# Shaping a minibinder against bacterial acylphosphatase

A tyrosine on a helix of bacterial acylphosphatase anchored the site, offering a broad ring for a partner to lean against. Facing this target was the sheet of a 63-residue minibinder. All structures and outcomes here were computed rather than measured, with each effect judged by comparing predicted interfaces.

The target: MSGQKAFQAIVKGRVQGVNFRYYTKLKADELGIKGEVKNLPDGSVYVRAEADEEILKEFQTFISNGPKLARVDDISFTYYSDFKYDLSFKITY

The starting binder: EKKTEYYTIKVKLSKIEISGKDYYPVMVVVKNNKTGIITDYDFGFKDKKKAEKVAKLLRKILL

A model of the two together, with the target as the first chain:
Amino acid sequence: MSGQKAFQAIVKGRVQGVNFRYYTKLKADELGIKGEVKNLPDGSVYVRAEADEEILKEFQTFISNGPKLARVDDISFTYYSDFKYDLSFKITY
Amino acid sequence: EKKTEYYTIKVKLSKIEISGKDYYPVMVVVKNNKTGIITDYDFGFKDKKKAEKVAKLLRKILL
């Protein structure tokens, strides 16, 4: 698969209760990205994304900025090669 | 907002702009007051007036 990549991100800061997941899903749908976004119990947000590498780089920049009400203090990305082959991008719980 | 011993509920209306398009999500935020865990639900709208009506209804039902 030419250029297909997958990452997991942990987003820390004031990122829950500020539309972060909705903001993320809207952009993922626009870019055709598959995966999920959810709140974690420690106050962080988890993102998983599968798409072409160049699309994922745009997505990574986008989620690092966050919506207006959020403050992203730290974000870590982990890449993996075993794809989940999700059908869409979903907000999960 | 509604606050009990066990949970806090808020209904929030926001505006988000992506690629020149405006969205008006209504969010129901539920916090477990013992654990601090937040569960939130976003309902997306492109029509501000519809979002305002939904937010008003959700506040009436939940708060």

That tyrosine was the target's Tyr22. Further along its helix lay Leu26 and Glu30, and just before it ran a loop from Gln16 to Asn19. At each step, a script made substitutions in the best design so far, which we will call the reference.

## Step 1: I16S+P25S+T39I

The binder's Ile16, on strand 2, lay against the target's Asn19, Tyr22 and Tyr23. Its Pro25, on strand 3, also met target Tyr22, while its Thr39, on strand 4, had no lasting contact.

Set against the starting design, this variant came out far behind in predicted affinity and was dropped. It could not be placed reliably on the target. The serines probably removed nonpolar cover from target Tyr22, though no single substitution could be blamed.

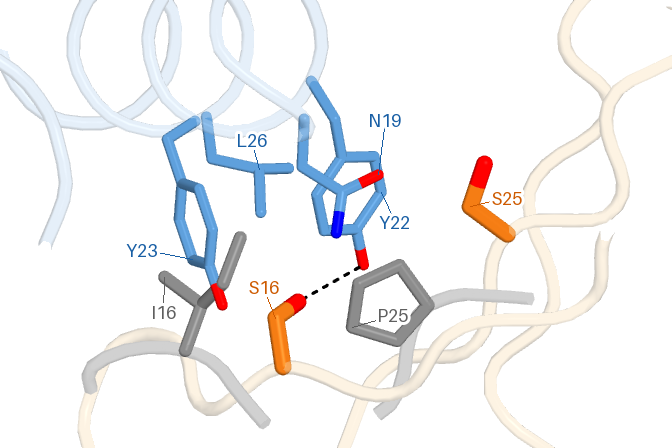
I16S and P25S beside target Asn19, Tyr22, Tyr23 and Leu26, with old side chains gray, new ones orange and target residues blue. Only one of the repeated predictions is pictured each time, with dashes for its possible hydrogen bonds; the description keeps to bonds found in a majority of the models.

## Step 2: Y41E

On strand 4, the binder's Tyr41 rested against Tyr93, the target's last residue. The glutamate variant was predicted to be much the stronger binder, and it became the reference.

Glu41 made a hydrogen bond to target Tyr93. Elsewhere, binder Met27 gained contact with target Val18, and binder Val29 and Asp40 settled against target Gly17. Perhaps a slimmer side chain with glutamate's reach let the sheet sit closer to that loop.

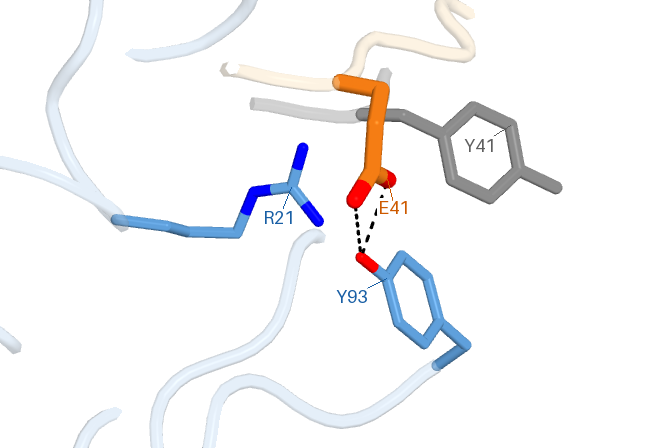
Y41E with target Arg21 and Tyr93.

## Step 3: Y6E+I18S+D42E

The binder's Tyr6, in a loop, had no steady partner. Its Ile18, on strand 2, touched target Leu26 and Phe62, and its Asp42, on strand 4, hydrogen-bonded to target Asn19 and touched Tyr22.

The prediction flagged affinity as sharply down, so the reference stayed. No dependable binding arrangement emerged. Serine may have uncovered a hydrophobic patch, or glutamate may have been too long at position 42.

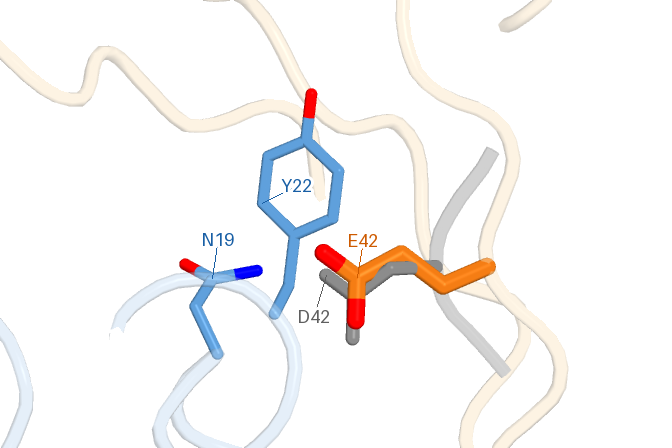
D42E, overlaid on the earlier design's pose, with target Asn19 and Tyr22.

## Step 4: K12Y+S14N+D42L

The binder's Lys12, on strand 1, hydrogen-bonded to the backbone of target Gly17. Its loop residue Ser14 and its Asp42 bonded to target Asn19.

This variant was expected to bind far less avidly than the reference and was set aside. Its position on the target was uncertain. Disturbed bonding around target Asn19 was a plausible cause, since a leucine side chain cannot form hydrogen bonds.

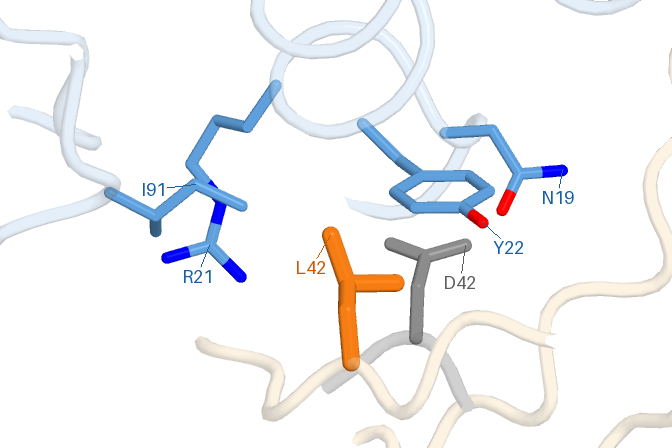
D42L among target Asn19, Arg21, Tyr22 and Ile91.

## Step 5: I38L

The binder's Ile38, on strand 4, leaned on target Gln16. With leucine there, predicted affinity came out about even, and the reference kept its isoleucine.

Leu38 still met target Gln16, although binder Val29 lost touch with target Gly17. The position seemed to accept either branching pattern in a nonpolar side chain of this size.

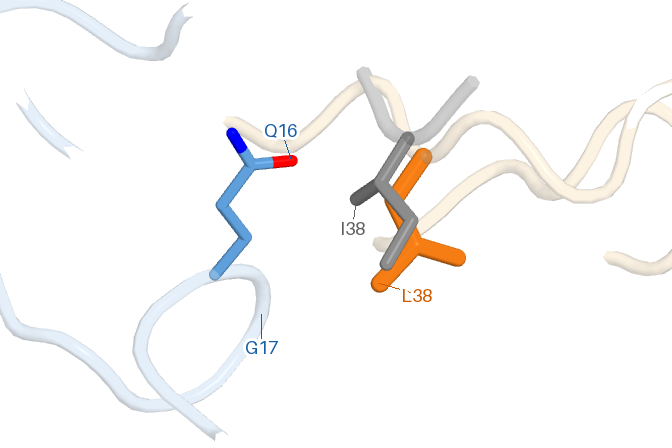
I38L next to target Gln16 and Gly17.

## Step 6: I16E

Here the binder's Ile16, nestled against target Asn19, Tyr22 and Tyr23, was changed alone. The variant was modelled as a much weaker binder than the reference and was discarded.

It found no convincing place on the target. Setting a carboxylate against those aromatic rings would probably cost it its surrounding water while sacrificing isoleucine's nonpolar fit.

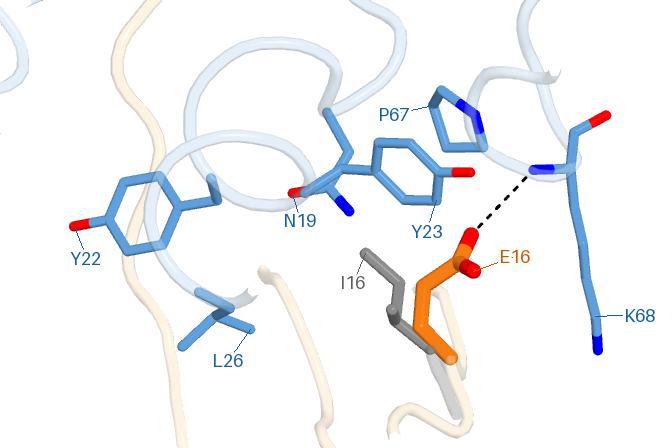
I16E with surrounding target residues, including Asn19, Tyr22, Tyr23 and Leu26.

## Step 7: D42Y

Tyrosine replaced the binder's Asp42, which had bonded to target Asn19 and touched Tyr22. Computed affinity fell steeply, leaving the reference unchanged.

The new ring touched target Tyr22 and reached Ile91, but the hydrogen bond to Asn19 disappeared, and binder Met27 parted from target Val18. A short polar side chain apparently mattered more here than extra surface.

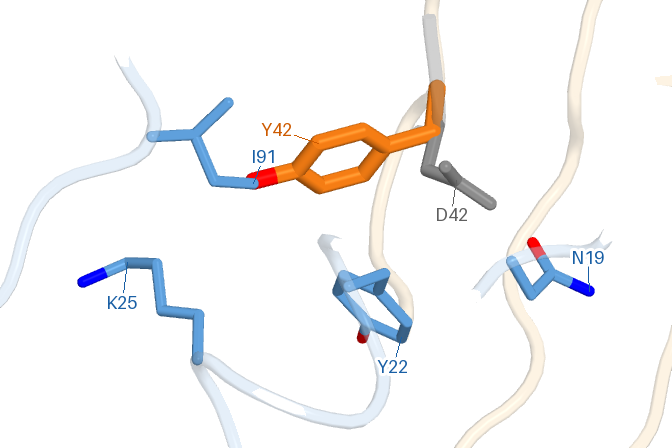
D42Y amid target Asn19, Tyr22, Lys25 and Ile91.

## Step 8: E41D

The binder's Glu41, hydrogen-bonded to target Tyr93, was shortened by one carbon while keeping its charge. The variant was expected to bind much less avidly than the reference, so glutamate stayed.

Asp41 still bonded to target Tyr93, and the contacts therefore did not explain the loss. Length may have mattered for how the sheet sat.

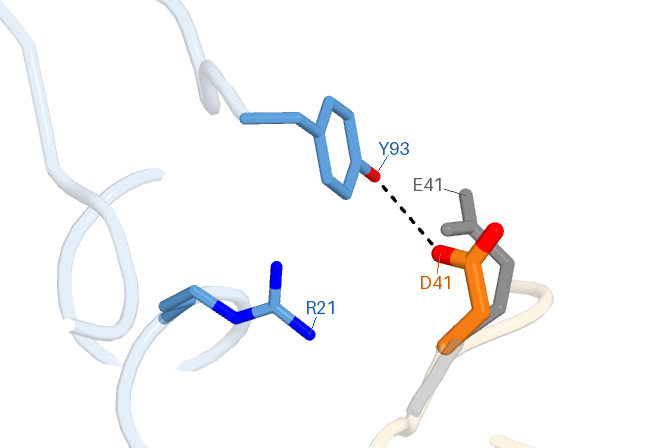
E41D with target Arg21 and Tyr93.

## Step 9: S19A+Y23E+M27E

The binder's loop residue Ser19 hydrogen-bonded to target Glu30. On strand 3, its own Tyr23 touched target Leu26, and its Met27 covered target Gly17, Val18 and Asn19.

Against the reference, predicted affinity came out far behind, and nothing was kept. The model gave no trustworthy complex. Putting charges in place of largely nonpolar contacts was a likely cause, though the effects could not be separated.

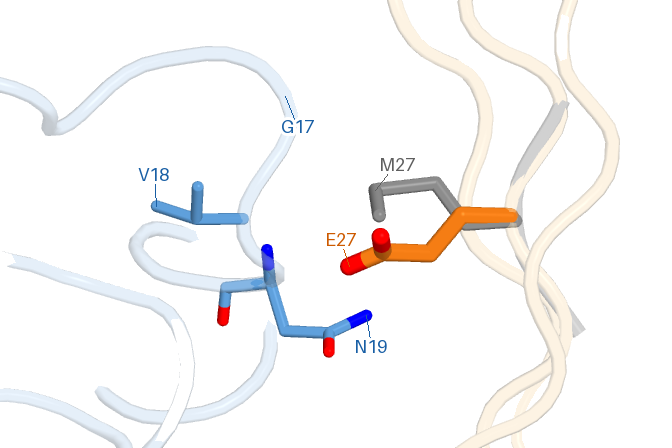
M27E, overlaid on the earlier design's pose, with target Gly17, Val18 and Asn19.

## Step 10: I18M+Y23E+L57A

The binder's Ile18 met target Leu26 and Phe62, and its Tyr23 shared that leucine. Its Leu57, in the helix, made no consistent target contact. The variant was predicted to be the weaker binder, and the reference stood.

Met18 kept isoleucine's partners and added target Lys27, while binder Glu23 still touched target Leu26 and gained a hydrogen bond to Tyr22. Binder Ile16, however, lost target Asn19. These contacts did not clearly explain the decline; charge beside a leucine, or a less well filled binder core, might have contributed.

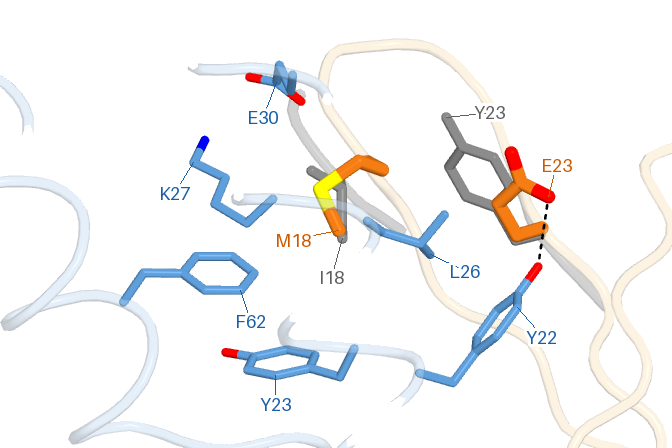
I18M and Y23E facing target Tyr22, Leu26, Lys27 and Phe62.

## Step 11: G44Y

The binder's Gly44, on strand 4, only grazed target Tyr22. With tyrosine there, the prediction showed affinity down by a wide margin, and glycine was retained.

No clear docking remained to inspect. A bulky ring probably had no room so near the target's helix.

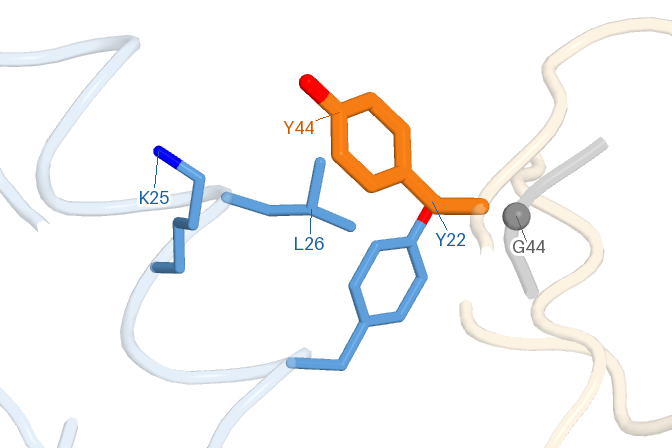
G44Y beside target Tyr22, Lys25 and Leu26.

## Step 12: Y23E+P25F+E41F

The binder's Tyr23 and Pro25 lay against target Leu26 and Tyr22 respectively, and its Glu41 bonded to target Tyr93. This variant was expected to bind far less avidly than the reference and went no further.

Its placement was unresolved. Phenylalanine may have crowded target Tyr22 from position 25, and at position 41 it could not supply glutamate's side-chain hydrogen bond.

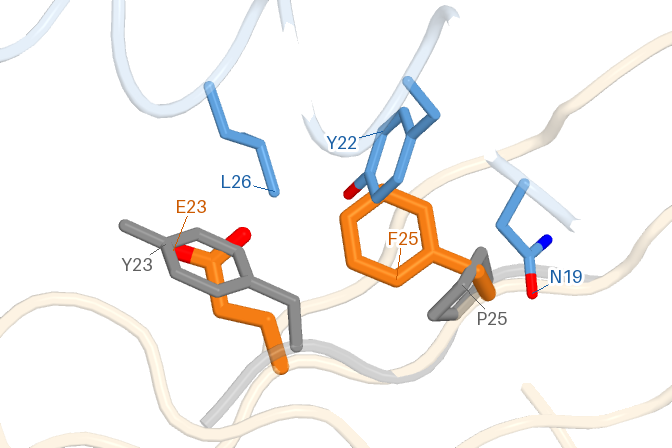
P25F and Y23E, overlaid on the earlier design's pose, with target Asn19, Tyr22 and Leu26.

## Step 13: K12L+P25K+E41G

The binder's Lys12 and Glu41 hydrogen-bonded to target Gly17 and Tyr93 respectively, while its Pro25 sat against target Tyr22. In modelled affinity, the variant trailed far behind the reference and was dropped.

No reliable contacts could be read. A long, charged lysine may have suited the ring poorly, and glycine removed the side chain at position 41 altogether.

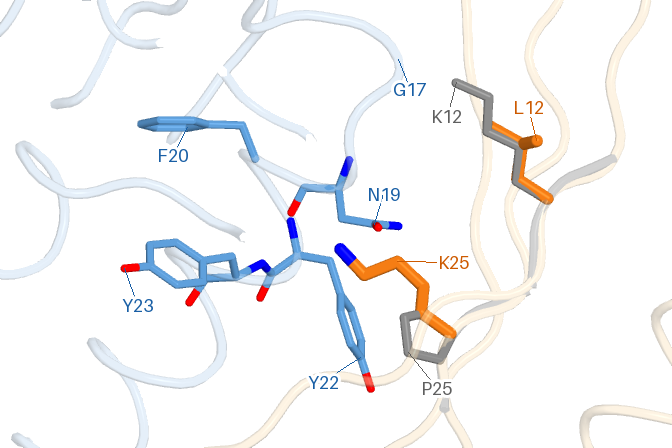
K12L and P25K, overlaid on the earlier design's pose, near target Gly17, Asn19 and Tyr22.

## Step 14: S19R+M27L+D42S

The binder's Ser19 bonded to target Glu30, its Met27 covered target Gly17 through Asn19, and its Asp42 engaged target Asn19 and Tyr22. Built from the reference, this variant was predicted to be the stronger binder and took its place.

Arg19 lay along target Glu30 and formed a salt bridge with it, while Leu27 and Ser42 preserved their predecessors' contacts, including the hydrogen bond to target Asn19. Binder Ile18 gained target Lys27, and binder Pro25 picked up target Asn19 as binder Ile16 released it. The bond from binder Lys12 to target Gly17 was lost. The salt bridge was an attractive explanation, but the credit belonged to the substitutions together.

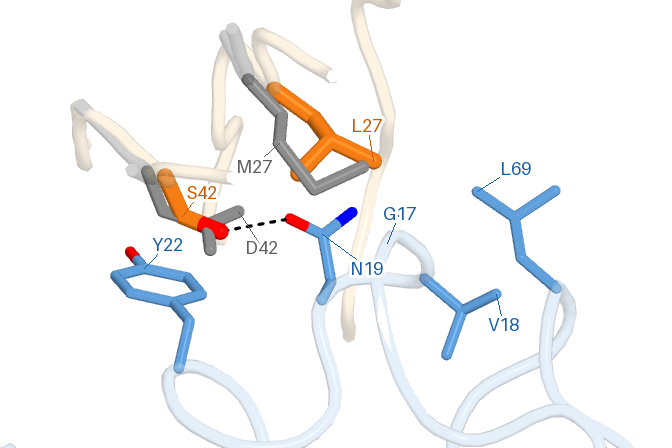
M27L and D42S with target Gly17, Val18, Asn19 and Tyr22.

## Step 15: I18W+I38T+D40S

The binder's Ile18 now touched target Leu26, Lys27 and Phe62, and its Ile38 met target Gln16. Its Asp40, on strand 4, held target Arg21 through a salt bridge and a backbone hydrogen bond, and also bonded to target Asn39 and the Gly17 backbone.

Predicted affinity dropped sharply, and the reference held. The variant had no well-defined seat on the target. Serine could not replace the salt bridge, and tryptophan may have been too large, but neither was tested alone.

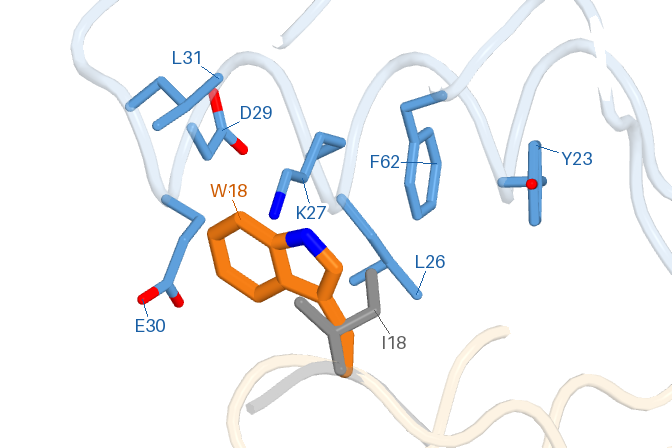
I18W, overlaid on the earlier design's pose, near target Leu26, Lys27, Glu30 and Phe62.

## Step 16: S14E+Y23E+L27S

The binder's Ser14 bonded to target Asn19, its Tyr23 touched target Leu26, and its Leu27 covered target Gly17 through Asn19. The variant was expected to bind much less avidly than the reference and was not kept.

How it would sit remained unclear. Added charge and lost nonpolar cover probably disrupted the fit along the target's loop and helix.

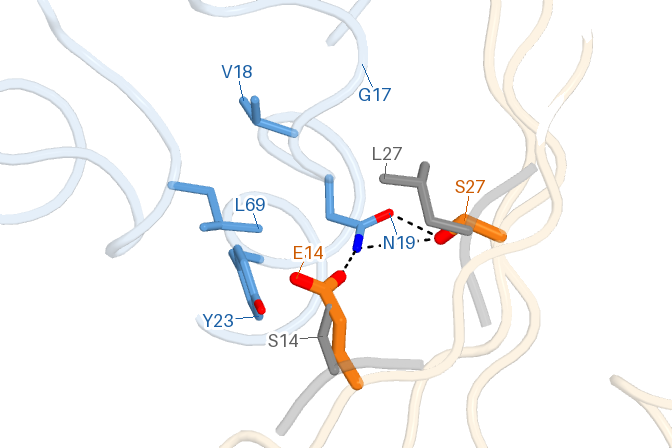
L27S and S14E near target Gly17, Val18, Asn19 and Tyr23.

## What this target wants

The best design overall came from step 14 and carried S19R+M27L+Y41E+D42S. It was predicted to bind far more strongly than the start, with a confidently modelled interface.

Its sequence: EKKTEYYTIKVKLSKIEIRGKDYYPVLVVVKNNKTGIITDESFGFKDKKKAEKVAKLLRKILL

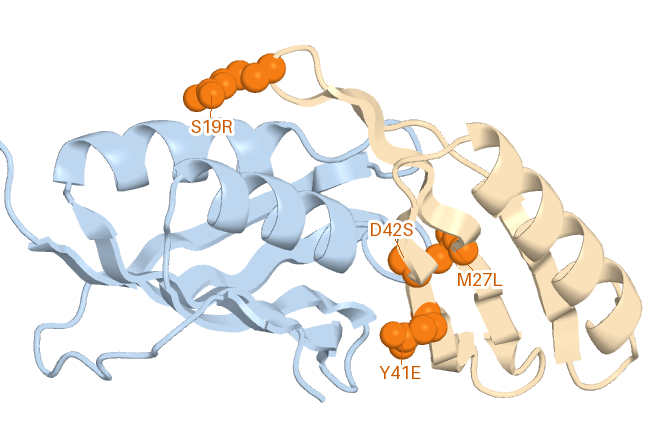
The whole final complex, with the target pale blue, the binder pale orange and the side chains of S19R+M27L+Y41E+D42S as orange spheres.

The predictions favored nonpolar cover from the binder's sheet: Ile16 and compact Pro25 around target Tyr22, Ile18 and Tyr23 against target Leu26, and leucine or methionine at position 27 over the target's loop. Binder position 38 accepted isoleucine or leucine.

Around that surface, they favored polar side chains of suitable length: binder Asp40 at target Arg21, glutamate specifically at position 41 for target Tyr93, and short hydrogen-bonding residues at 14 and 42 for target Asn19. Arginine at binder position 19, opposite target Glu30, belonged to the best combination.

The clearest things to avoid, each predicted from a single substitution in the binder, were negative charge at 16, a bulky ring at 42 or 44, and a shorter acid at 41.